The target is an HNH endonuclease from Bacillota, possibly a single domain of it.

Target sequence: MKPHTTKRNKNFYITDGDITYLMLKNHRFAIVNTADVELIKAYTWCIEGTGYVMSRTMGNAVKLHRIIMSANKDEFVDHIDGDPLNNVRNNLRICRKQQNEFNQKIRCDNTSGYKGVSLIKKTGKYRAYINKDGKRIELGVYPNAELAAKVYNQKARELFGEYARINSIGRD

Starting minibinder sequence: SRRRRLMAELREEAAELLEEIYEEMEKAAKEGGDEEEVAKAFEELARRLLRFFREKMKEIREAQ

Co-folded model of the target and the binder:
Amino acid sequence: MKPHTTKRNKNFYITDGDITYLMLKNHRFAIVNTADVELIKAYTWCIEGTGYVMSRTMGNAVKLHRIIMSANKDEFVDHIDGDPLNNVRNNLRICRKQQNEFNQKIRCDNTSGYKGVSLIKKTGKYRAYINKDGKRIELGVYPNAELAAKVYNQKARELFGEYARINSIGRD
Amino acid sequence: SRRRRLMAELREEAAELLEEIYEEMEKAAKEGGDEEEVAKAFEELARRLLRFFREKMKEIREAQ
């Protein structure tokens, strides 16, 4: 039987309902949704010098908020309250630069906690969409964010295959 | 804001508690005897952390 040394490198998690505290070195902690723990527990997390939570477990440096939101290369993930240790989905939003003939702008989704899902503030419903080849494809409007996120996931798999970056949706 | 101040205080208090808990975990691992006794000690320390977070986050949610 081989000793398993990665057990000592894993982060400690304290779960209280929908919120989980991810314990970090130097007596620090990050906050995540409990539903995201299964997605992130394969990594060993630390705080980098800029304050973001990051891991090199998979070889390359990755950041926690980007993993949670399944961000691709042209997307930024913004912490709405400015606290890089607060990584609950309601505090995260996808932003991207949009460039036209005259200027460059940063456009951010209304917060929903899921990639390709935007809250429609007037109705409280959620719009699903997917970007392909620089164009936005509308996927419909849904009564809750999780349903819209599932629709996004299905379309992403159709367009980009089994390696599509999709939302992690709790037990589903 | 008051909410930001309370969060900063929470993080300071958490750091103090975590330092204490890590020291207790280290002591329990060294002195705890068999694996069952060490695991029970770690579970109790984890319960202390949960109680701390639950109480402090409640204060923050109720603050304006």
């Amino acid at each position: 039987m081989k000793p398993h040394t990665t057990k000592r490198n894993k982060n400690f998690y304290i779960t209280d309902g929908d919120i989980t505290y991810l314990m970090l070195k130097n007596h620090r902690f990050a906050i995540v949704n409990t539903a995201d723990v299964e997605l992130i527990k394969a990594y060993t997390w630390c705080i980098e010098g800029t304050g973001y939570v990051m891991s090199r477990t998979m070889g390359n440096a990755v950041k926690l908020h980007r993993i949670i939101m399944s961000a691709n290369k042209d997307e930024f993930v913004d912490h709405i309250d400015g606290d890089p240790l607060n990584n609950v989905r309601n505090n995260l939003r996808i932003c991207r630069k949009q460039q036209n003939e005259f200027n460059q702008k940063i456009r951010c989704d209304n917060t929903s906690g899921y990639k390709g899902v935007s809250l429609i503030k007037k109705t409280g419903k959620y719009r699903a969409y997917i970007n392909k080849d620089g164009k936005r494809i509308e996927l419909g409007v849904y009564p809750n964010a999780e349903l819209a996120a599932k629709v996004y996931n299905q379309k992403a798999r159709e367009l980009f295959g089994e390696y599509a970056r999709i939302n992690s949706i709790g037990r589903d | 804001s008051r909410r930001r101040r309370l969060m900063a205080e929470l993080r300071e208090e958490a750091a103090e508690l975590l330092e204490e808990i890590y020291e207790e975990m280290e002591k329990a691992a060294k002195e705890g005897g068999d694996e069952e006794e060490v695991a029970k000690a770690f579970e109790e320390l984890a319960r202390r952390l949960l109680r701390f977070f639950r109480e402090k986050m409640k204060e923050i949610r109720e603050a304006q």

Every structure here is computed, and every statement about binding comes from a prediction of the interface rather than a measurement.

The first trial changes tyrosine 22 to phenylalanine in the binder's first helix, and the result is expected to be a weaker binder. Tyr22 rests against the target's His27, whereas phenylalanine finds no lasting partner. Only the hydroxyl differs, so it may help position the ring. The starting design remains the parent sequence.

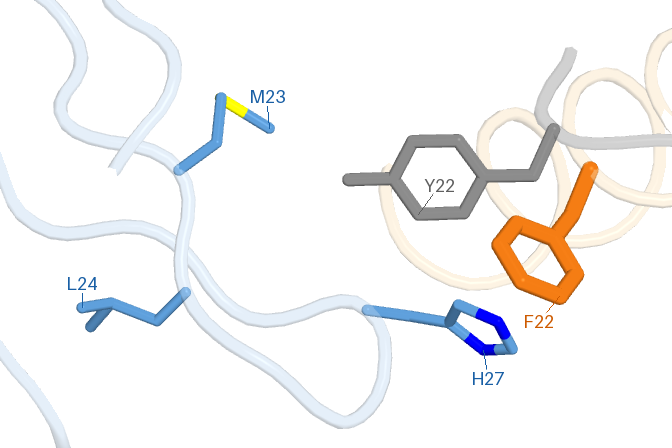
Tyrosine 22 to phenylalanine near the target's Met23, Leu24 and His27, with the old side chain gray, the new one orange and target residues blue. In every panel, a dashed line is a polar contact in that particular model; the text follows the consensus of the predictions, so the two can differ.

Changing leucine 10 to methionine, also in the first helix, is expected to give a stronger binder. Both side chains lie against the target's Phe29, but flexible methionine may fit the ring better. The binder's Arg4 also gains a hydrogen bond to the backbone of target Asp81, and its Phe53 reaches target Ile14. Met10 enters the parent sequence.

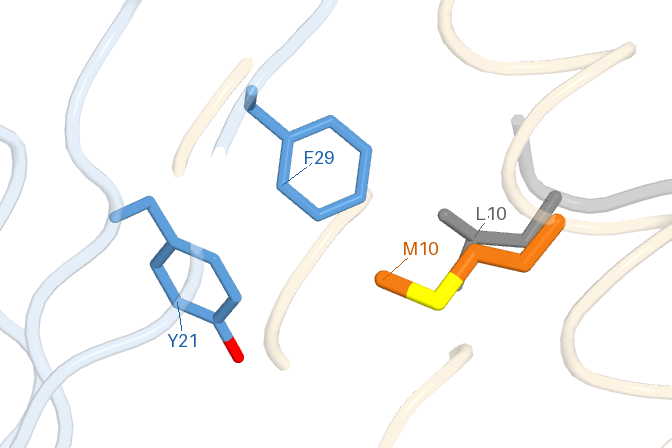
Leucine 10 to methionine, with the target's Tyr21 and Phe29.

With leucine 45 to arginine, in the second helix, the design is expected to be a stronger binder. Neither residue makes steady contact with the target, but the binder's nearby Phe42 now settles against target Phe12, Ile14 and Met23. The benefit is probably indirect, through added hydrophobic packing. Arg45 is carried forward.

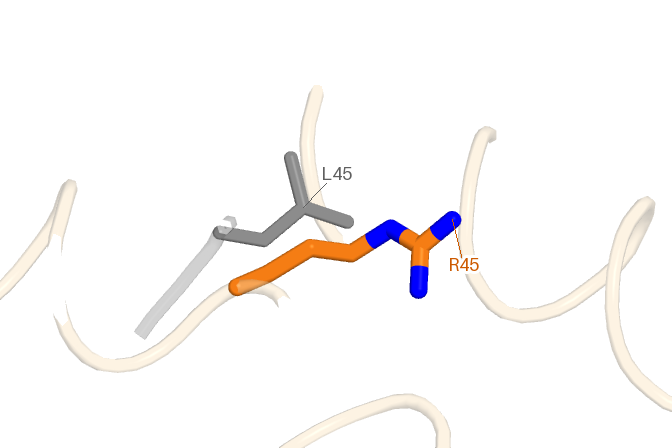
Leucine 45 to arginine, with no target residue close enough to draw.

The next trial combines alanine 14 to valine and glutamate 26 to aspartate in the first helix with lysine 40 to alanine in the second. A much weaker binder is expected, and no reliable pose emerges. Of these positions, only Ala14 has a steady partner in the parent, the target's Phe29. Crowding there is plausible, but this trial cannot separate the substitutions, and none is kept.

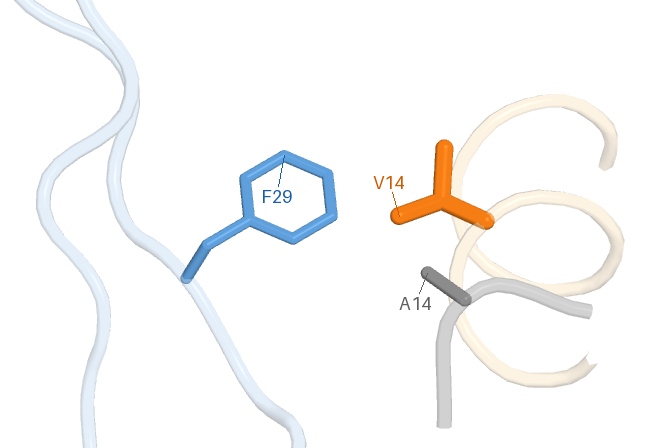
Alanine 14 to valine, with the target's Phe29.

Together, alanine 15 to glycine and glutamate 19 to glutamine in the first helix and alanine 46 to serine in the second are expected to make a much weaker binder. Position 15 still grazes the target's His27, Gln19 still leans on it, and Ser46 sits more firmly against target Ile14, which the binder's Phe53 no longer reaches. Glycine may loosen the helix, or serine may intrude on a hydrophobic patch, but neither is tested alone. The parent stands.

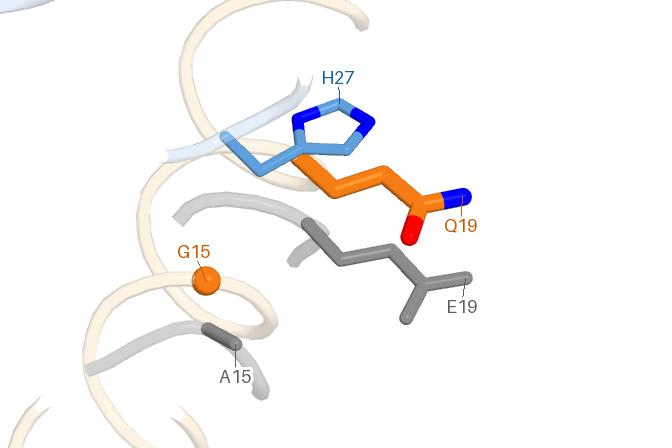
Glutamate 19 to glutamine and alanine 15 to glycine, with the target's His27.

Glutamate 26 to aspartate in the first helix then joins valine 38 to tryptophan and alanine 39 to aspartate in the second, for what is expected to be a stronger binder. Where Glu26 had no steady partner, Asp26 forms a salt bridge with the target's Arg8. Trp38 keeps valine's contact with target Phe12, and also lies along target Lys7 and hydrogen-bonds to its backbone. Ala39 only brushed Phe12, while Asp39 pairs with target Lys10, as the binder's Glu35 now does too. Acidic groups and a broad ring seem to suit this basic stretch, though the credit cannot be divided. All three join the parent sequence.

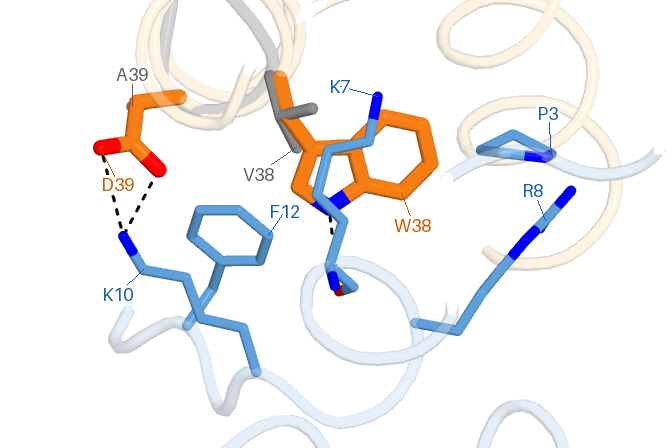
Valine 38 to tryptophan and alanine 39 to aspartate, with the old binder laid onto the new pose beside the target's Pro3, Lys7, Arg8, Lys10 and Phe12.

Glutamate 19 to lysine, in the first helix, leaves predicted binding about the same. Either residue rests on the target's His27, suggesting that this contact depends little on charge. The binder's Tyr22, which in the current parent lies against target Phe12, loses that contact at no evident cost. Glu19 stays.

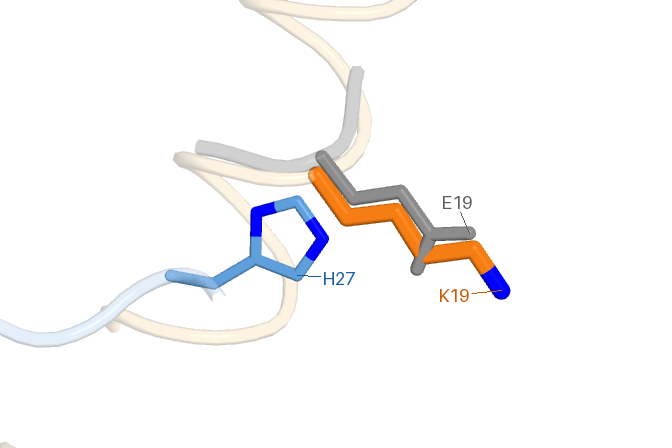
Glutamate 19 to lysine, with the target's His27.

A much weaker binder is expected from alanine 15 to leucine. In the parent, this first-helix alanine just skims the target's His27; with leucine, the complex cannot be placed with confidence. There is probably too little room for the larger side chain, and Ala15 is retained.

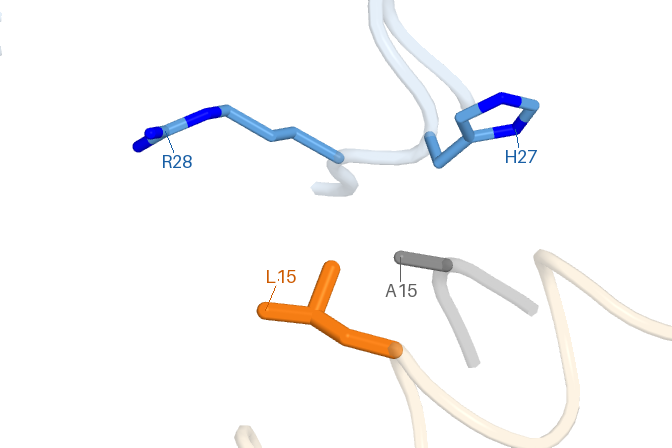
Alanine 15 to leucine, with the target's His27 and Arg28.

Tried alone, alanine 14 to valine is expected to yield a weaker binder. Valine still meets the target's Phe29, and binder Asp39 gains a salt bridge to target Arg8. However, the binder's Tyr22 and Met25 leave target Phe12, and its Gly33 loses a backbone hydrogen bond to target Lys7. The branched side chain may nudge the helix out of place, which could also have contributed to the earlier combination's larger drop. Alanine stays.

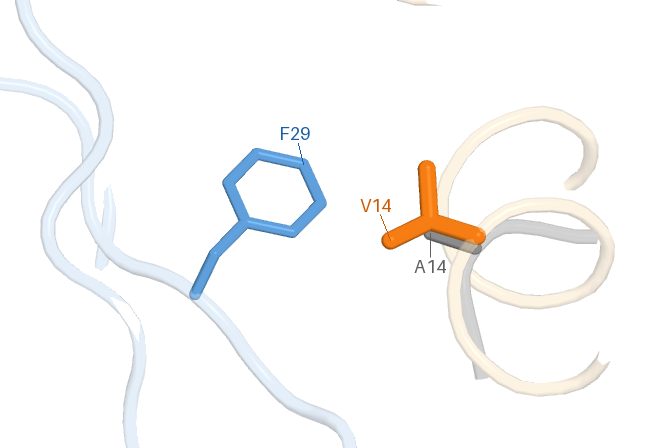
Alanine 14 to valine, with the target's Phe29.

Another trial makes arginine 11 to glutamine in the first helix, glutamate 31 to glutamine in the loop and arginine 54 to glutamine in the second helix. This design is expected to be a much weaker binder. Gln11 keeps arginine's packing and backbone hydrogen bond with the target's Phe29 and adds a hydrogen bond to target Arg28, but gives up the salt bridge to Asp83 and the contact with Leu85. Gln54 trades a salt bridge with target Asp16 for a hydrogen bond and packing, while position 31 stays unengaged. The pose shifts, drawing the binder's Leu18 off target Met23 and its Tyr22 and Met25 off Phe12. The lost charge pairs are the likeliest cause, and the parent is unchanged.

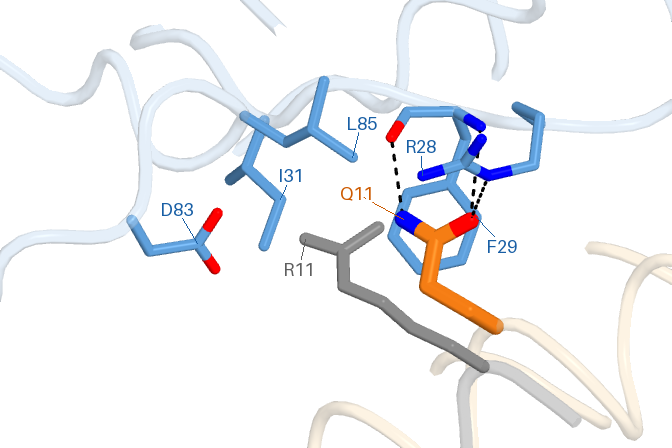
Arginine 11 to glutamine, with the target's Arg28, Phe29, Ile31, Asp83 and Leu85.

Phenylalanine 53 to methionine, in the second helix, is expected to produce a much weaker binder, with no dependable pose. Phe53 sits among the target's Ile14, Tyr21, Met23 and Phe29. Methionine is hydrophobic too, but presumably cannot fill that space as a flat, rigid ring does. Phe53 remains.

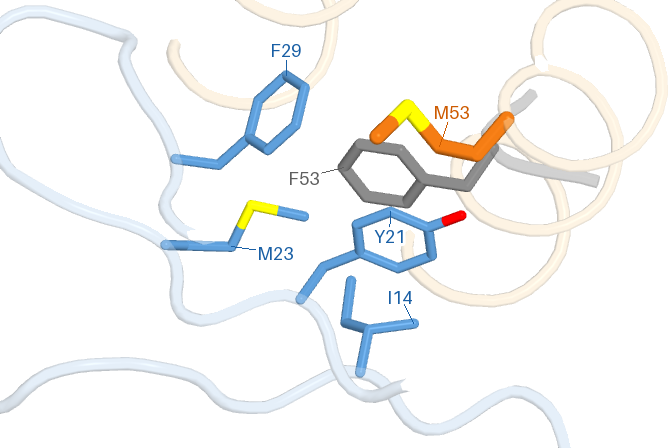
Phenylalanine 53 to methionine, with the target's Ile14, Tyr21, Met23 and Phe29.

When the substitution is leucine 18 to methionine, in the first helix, a weaker binder is expected. Methionine keeps leucine's contacts with the target's Met23 and His27, but the interface rearranges farther along. The binder's Trp38 picks up target His4 and its Asp39 pairs with Lys7, while its Met25, Gly33 and Glu35 lose target Phe12, Lys7 and Lys10, respectively. Leucine's branched shape may seat the helix better, and it is kept.

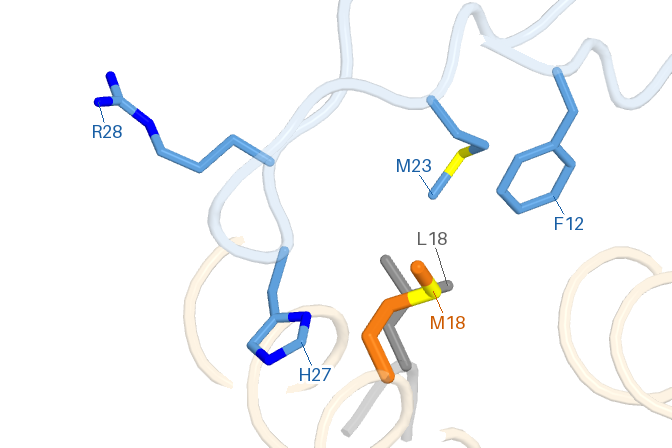
Leucine 18 to methionine, with the target's Phe12, Met23, His27 and Arg28.

Arginine 11 to threonine makes what is expected to be a much weaker binder, and no trustworthy pose is found. Threonine is short and neutral, so it is unlikely to reproduce arginine's reach across the target's Phe29 and Leu85 to Asp83. Together with the glutamine combination, this points to Arg11 as an anchor, and it stays.

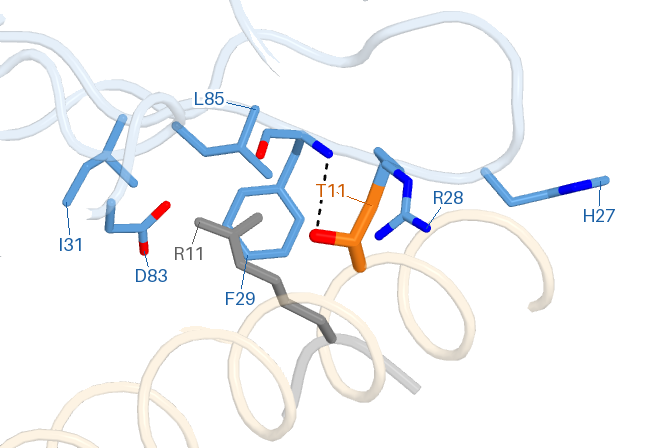
Arginine 11 to threonine, with the target's His27, Arg28, Phe29, Ile31, Asp83 and Leu85.

In the loop, aspartate 34 to asparagine is expected to bind about as well as the parent. Asp34 makes only glancing contact with the target's Lys7, and asparagine has no steady partner, so the charge seems to add little. The substitution is not adopted.

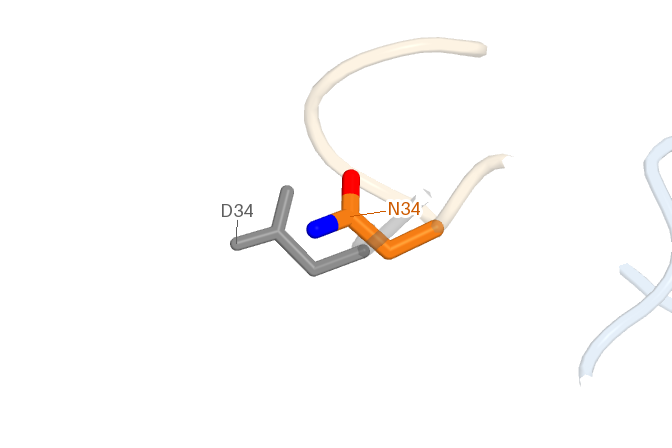
Aspartate 34 to asparagine, with no target residue near enough to show.

Combining glutamate 19 to lysine, glutamate 31 to alanine in the loop and alanine 41 to isoleucine in the second helix gives a design expected to be a weaker binder. Lys19 still rests on the target's His27, and the other positions stay clear of the target. The binder's Met25, Gly33 and Glu35 again lose their partners. Since Lys19 alone was neutral, suspicion falls on the other substitutions or the combination, but the contacts do not settle it. None is carried forward.

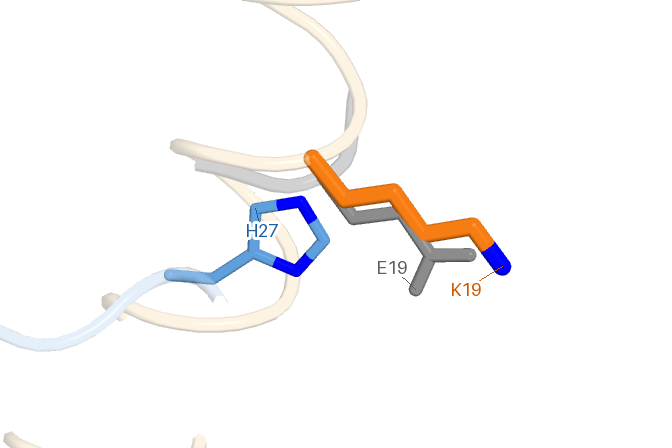
Glutamate 19 to lysine, with the target's His27.

For tyrosine 22 to histidine, the expectation is a much weaker binder. The smaller, more polar ring lies against the target's His27 instead of Phe12, and the pose shifts, with binder Met25, Gly33 and Glu35 losing their contacts. As phenylalanine also fell short, tyrosine's size and hydroxyl may both help set the binder's position. Tyr22 is retained.

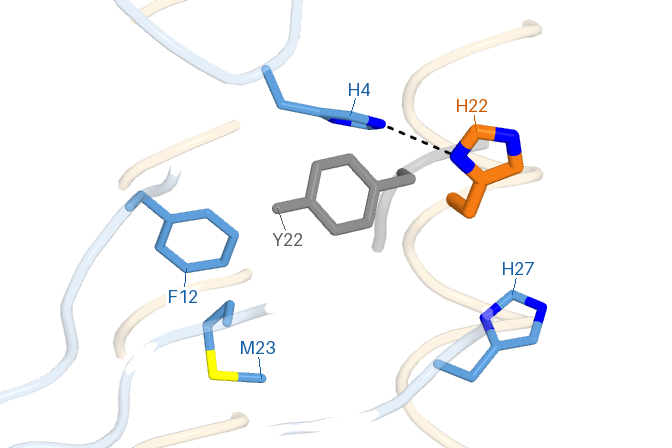
Tyrosine 22 to histidine, with the target's His4, Phe12, Met23 and His27.

Shortening the loop's glutamate 31 to aspartate brings no appreciable change in predicted binding. Neither residue holds on to the target, and although the binder's Tyr22 slips off target Phe12, that loss again seems tolerable. The parent keeps Glu31.

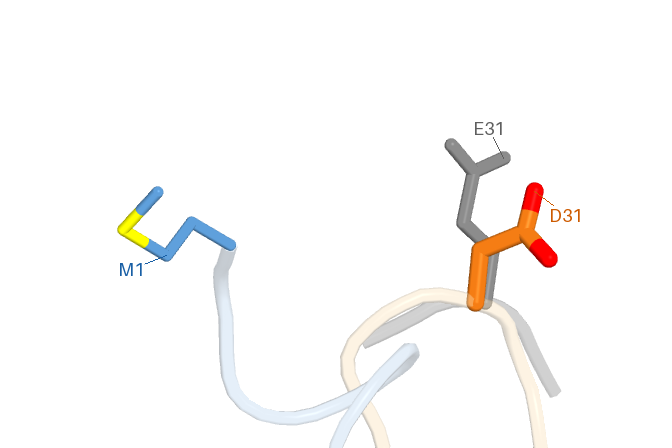
Glutamate 31 to aspartate, with the target's Met1.

Glutamate 31 to alanine is likewise expected to bind much as the parent does, and is not kept. The position remains out of contact. The binder's Asp39 gains target Arg8, while its Gly33 and Trp38 lose their hydrogen bonds to Lys7 and its Glu35 loses Lys10. These polar links evidently can change at little cost, so their loss alone probably does not explain the earlier declines.

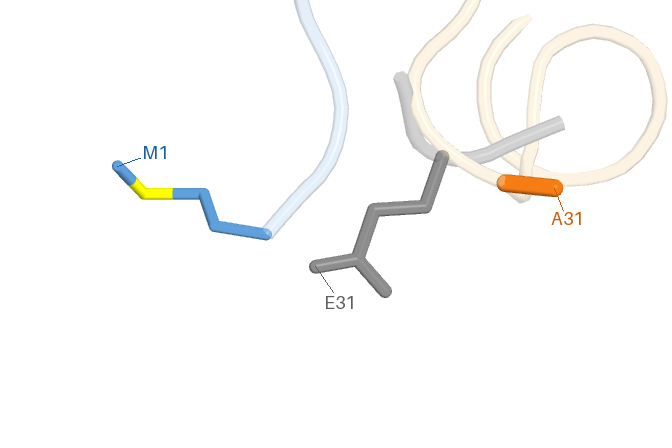
Glutamate 31 to alanine, with the target's Met1.

With arginine 54 to lysine, in the second helix, predicted binding is essentially unchanged. Lysine preserves the salt bridge to the target's Asp16 and also packs against it, while binder Tyr22 leaves target Phe12. Either positive side chain appears to serve, and Arg54 stays.

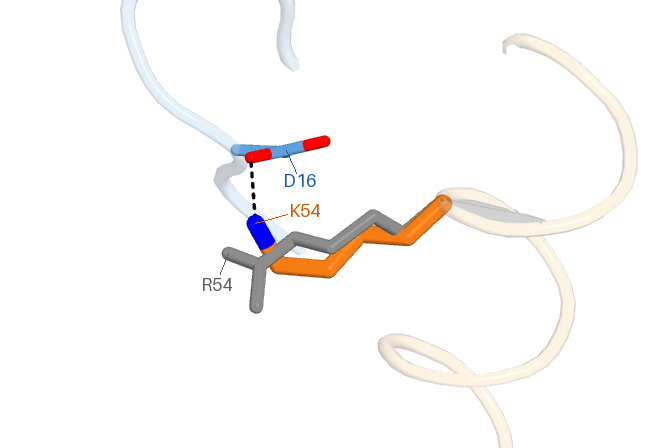
Arginine 54 to lysine, with the target's Asp16.

The best design overall carries Met10, Asp26, Trp38, Asp39 and Arg45. It has a confidently modelled interface and is expected to be a much stronger binder than the starting design.

Final sequence: SRRRRLMAEMREEAAELLEEIYEEMDKAAKEGGDEEEWDKAFEERARRLLRFFREKMKEIREAQ

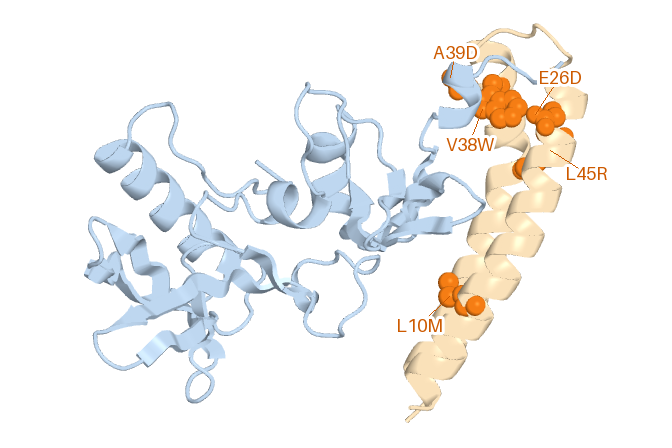
The whole final complex, with the target pale blue, the binder pale orange and side chains that differ from the start as orange spheres.

The predictions favor a binder that covers the target's hydrophobic strand residues, Phe12, Ile14, Tyr21, Met23 and Phe29, with closely fitted side chains. On the binder, that means phenylalanine at 53, methionine at 10, leucine at 18 and tyrosine at 22, supported by Phe42, Leu49, Leu50 and Met57. Arginine at 45 appears to help indirectly.

Around that core, they favor complementary charges: arginine at binder position 11 for target Asp83, and arginine or lysine at 54 for target Asp16. The target's basic Lys7, Arg8 and Lys10 are well served by the binder's Asp26, Trp38 and Asp39, taken as a group. Binder positions 19, 31 and 34 tolerate the single substitutions tried. The changes to avoid, by these predictions, are enlarging the binder's Ala14 or Ala15, replacing its Arg11 with a shorter neutral residue, and exchanging its Leu18, Tyr22 or Phe53 even for a seemingly similar side chain.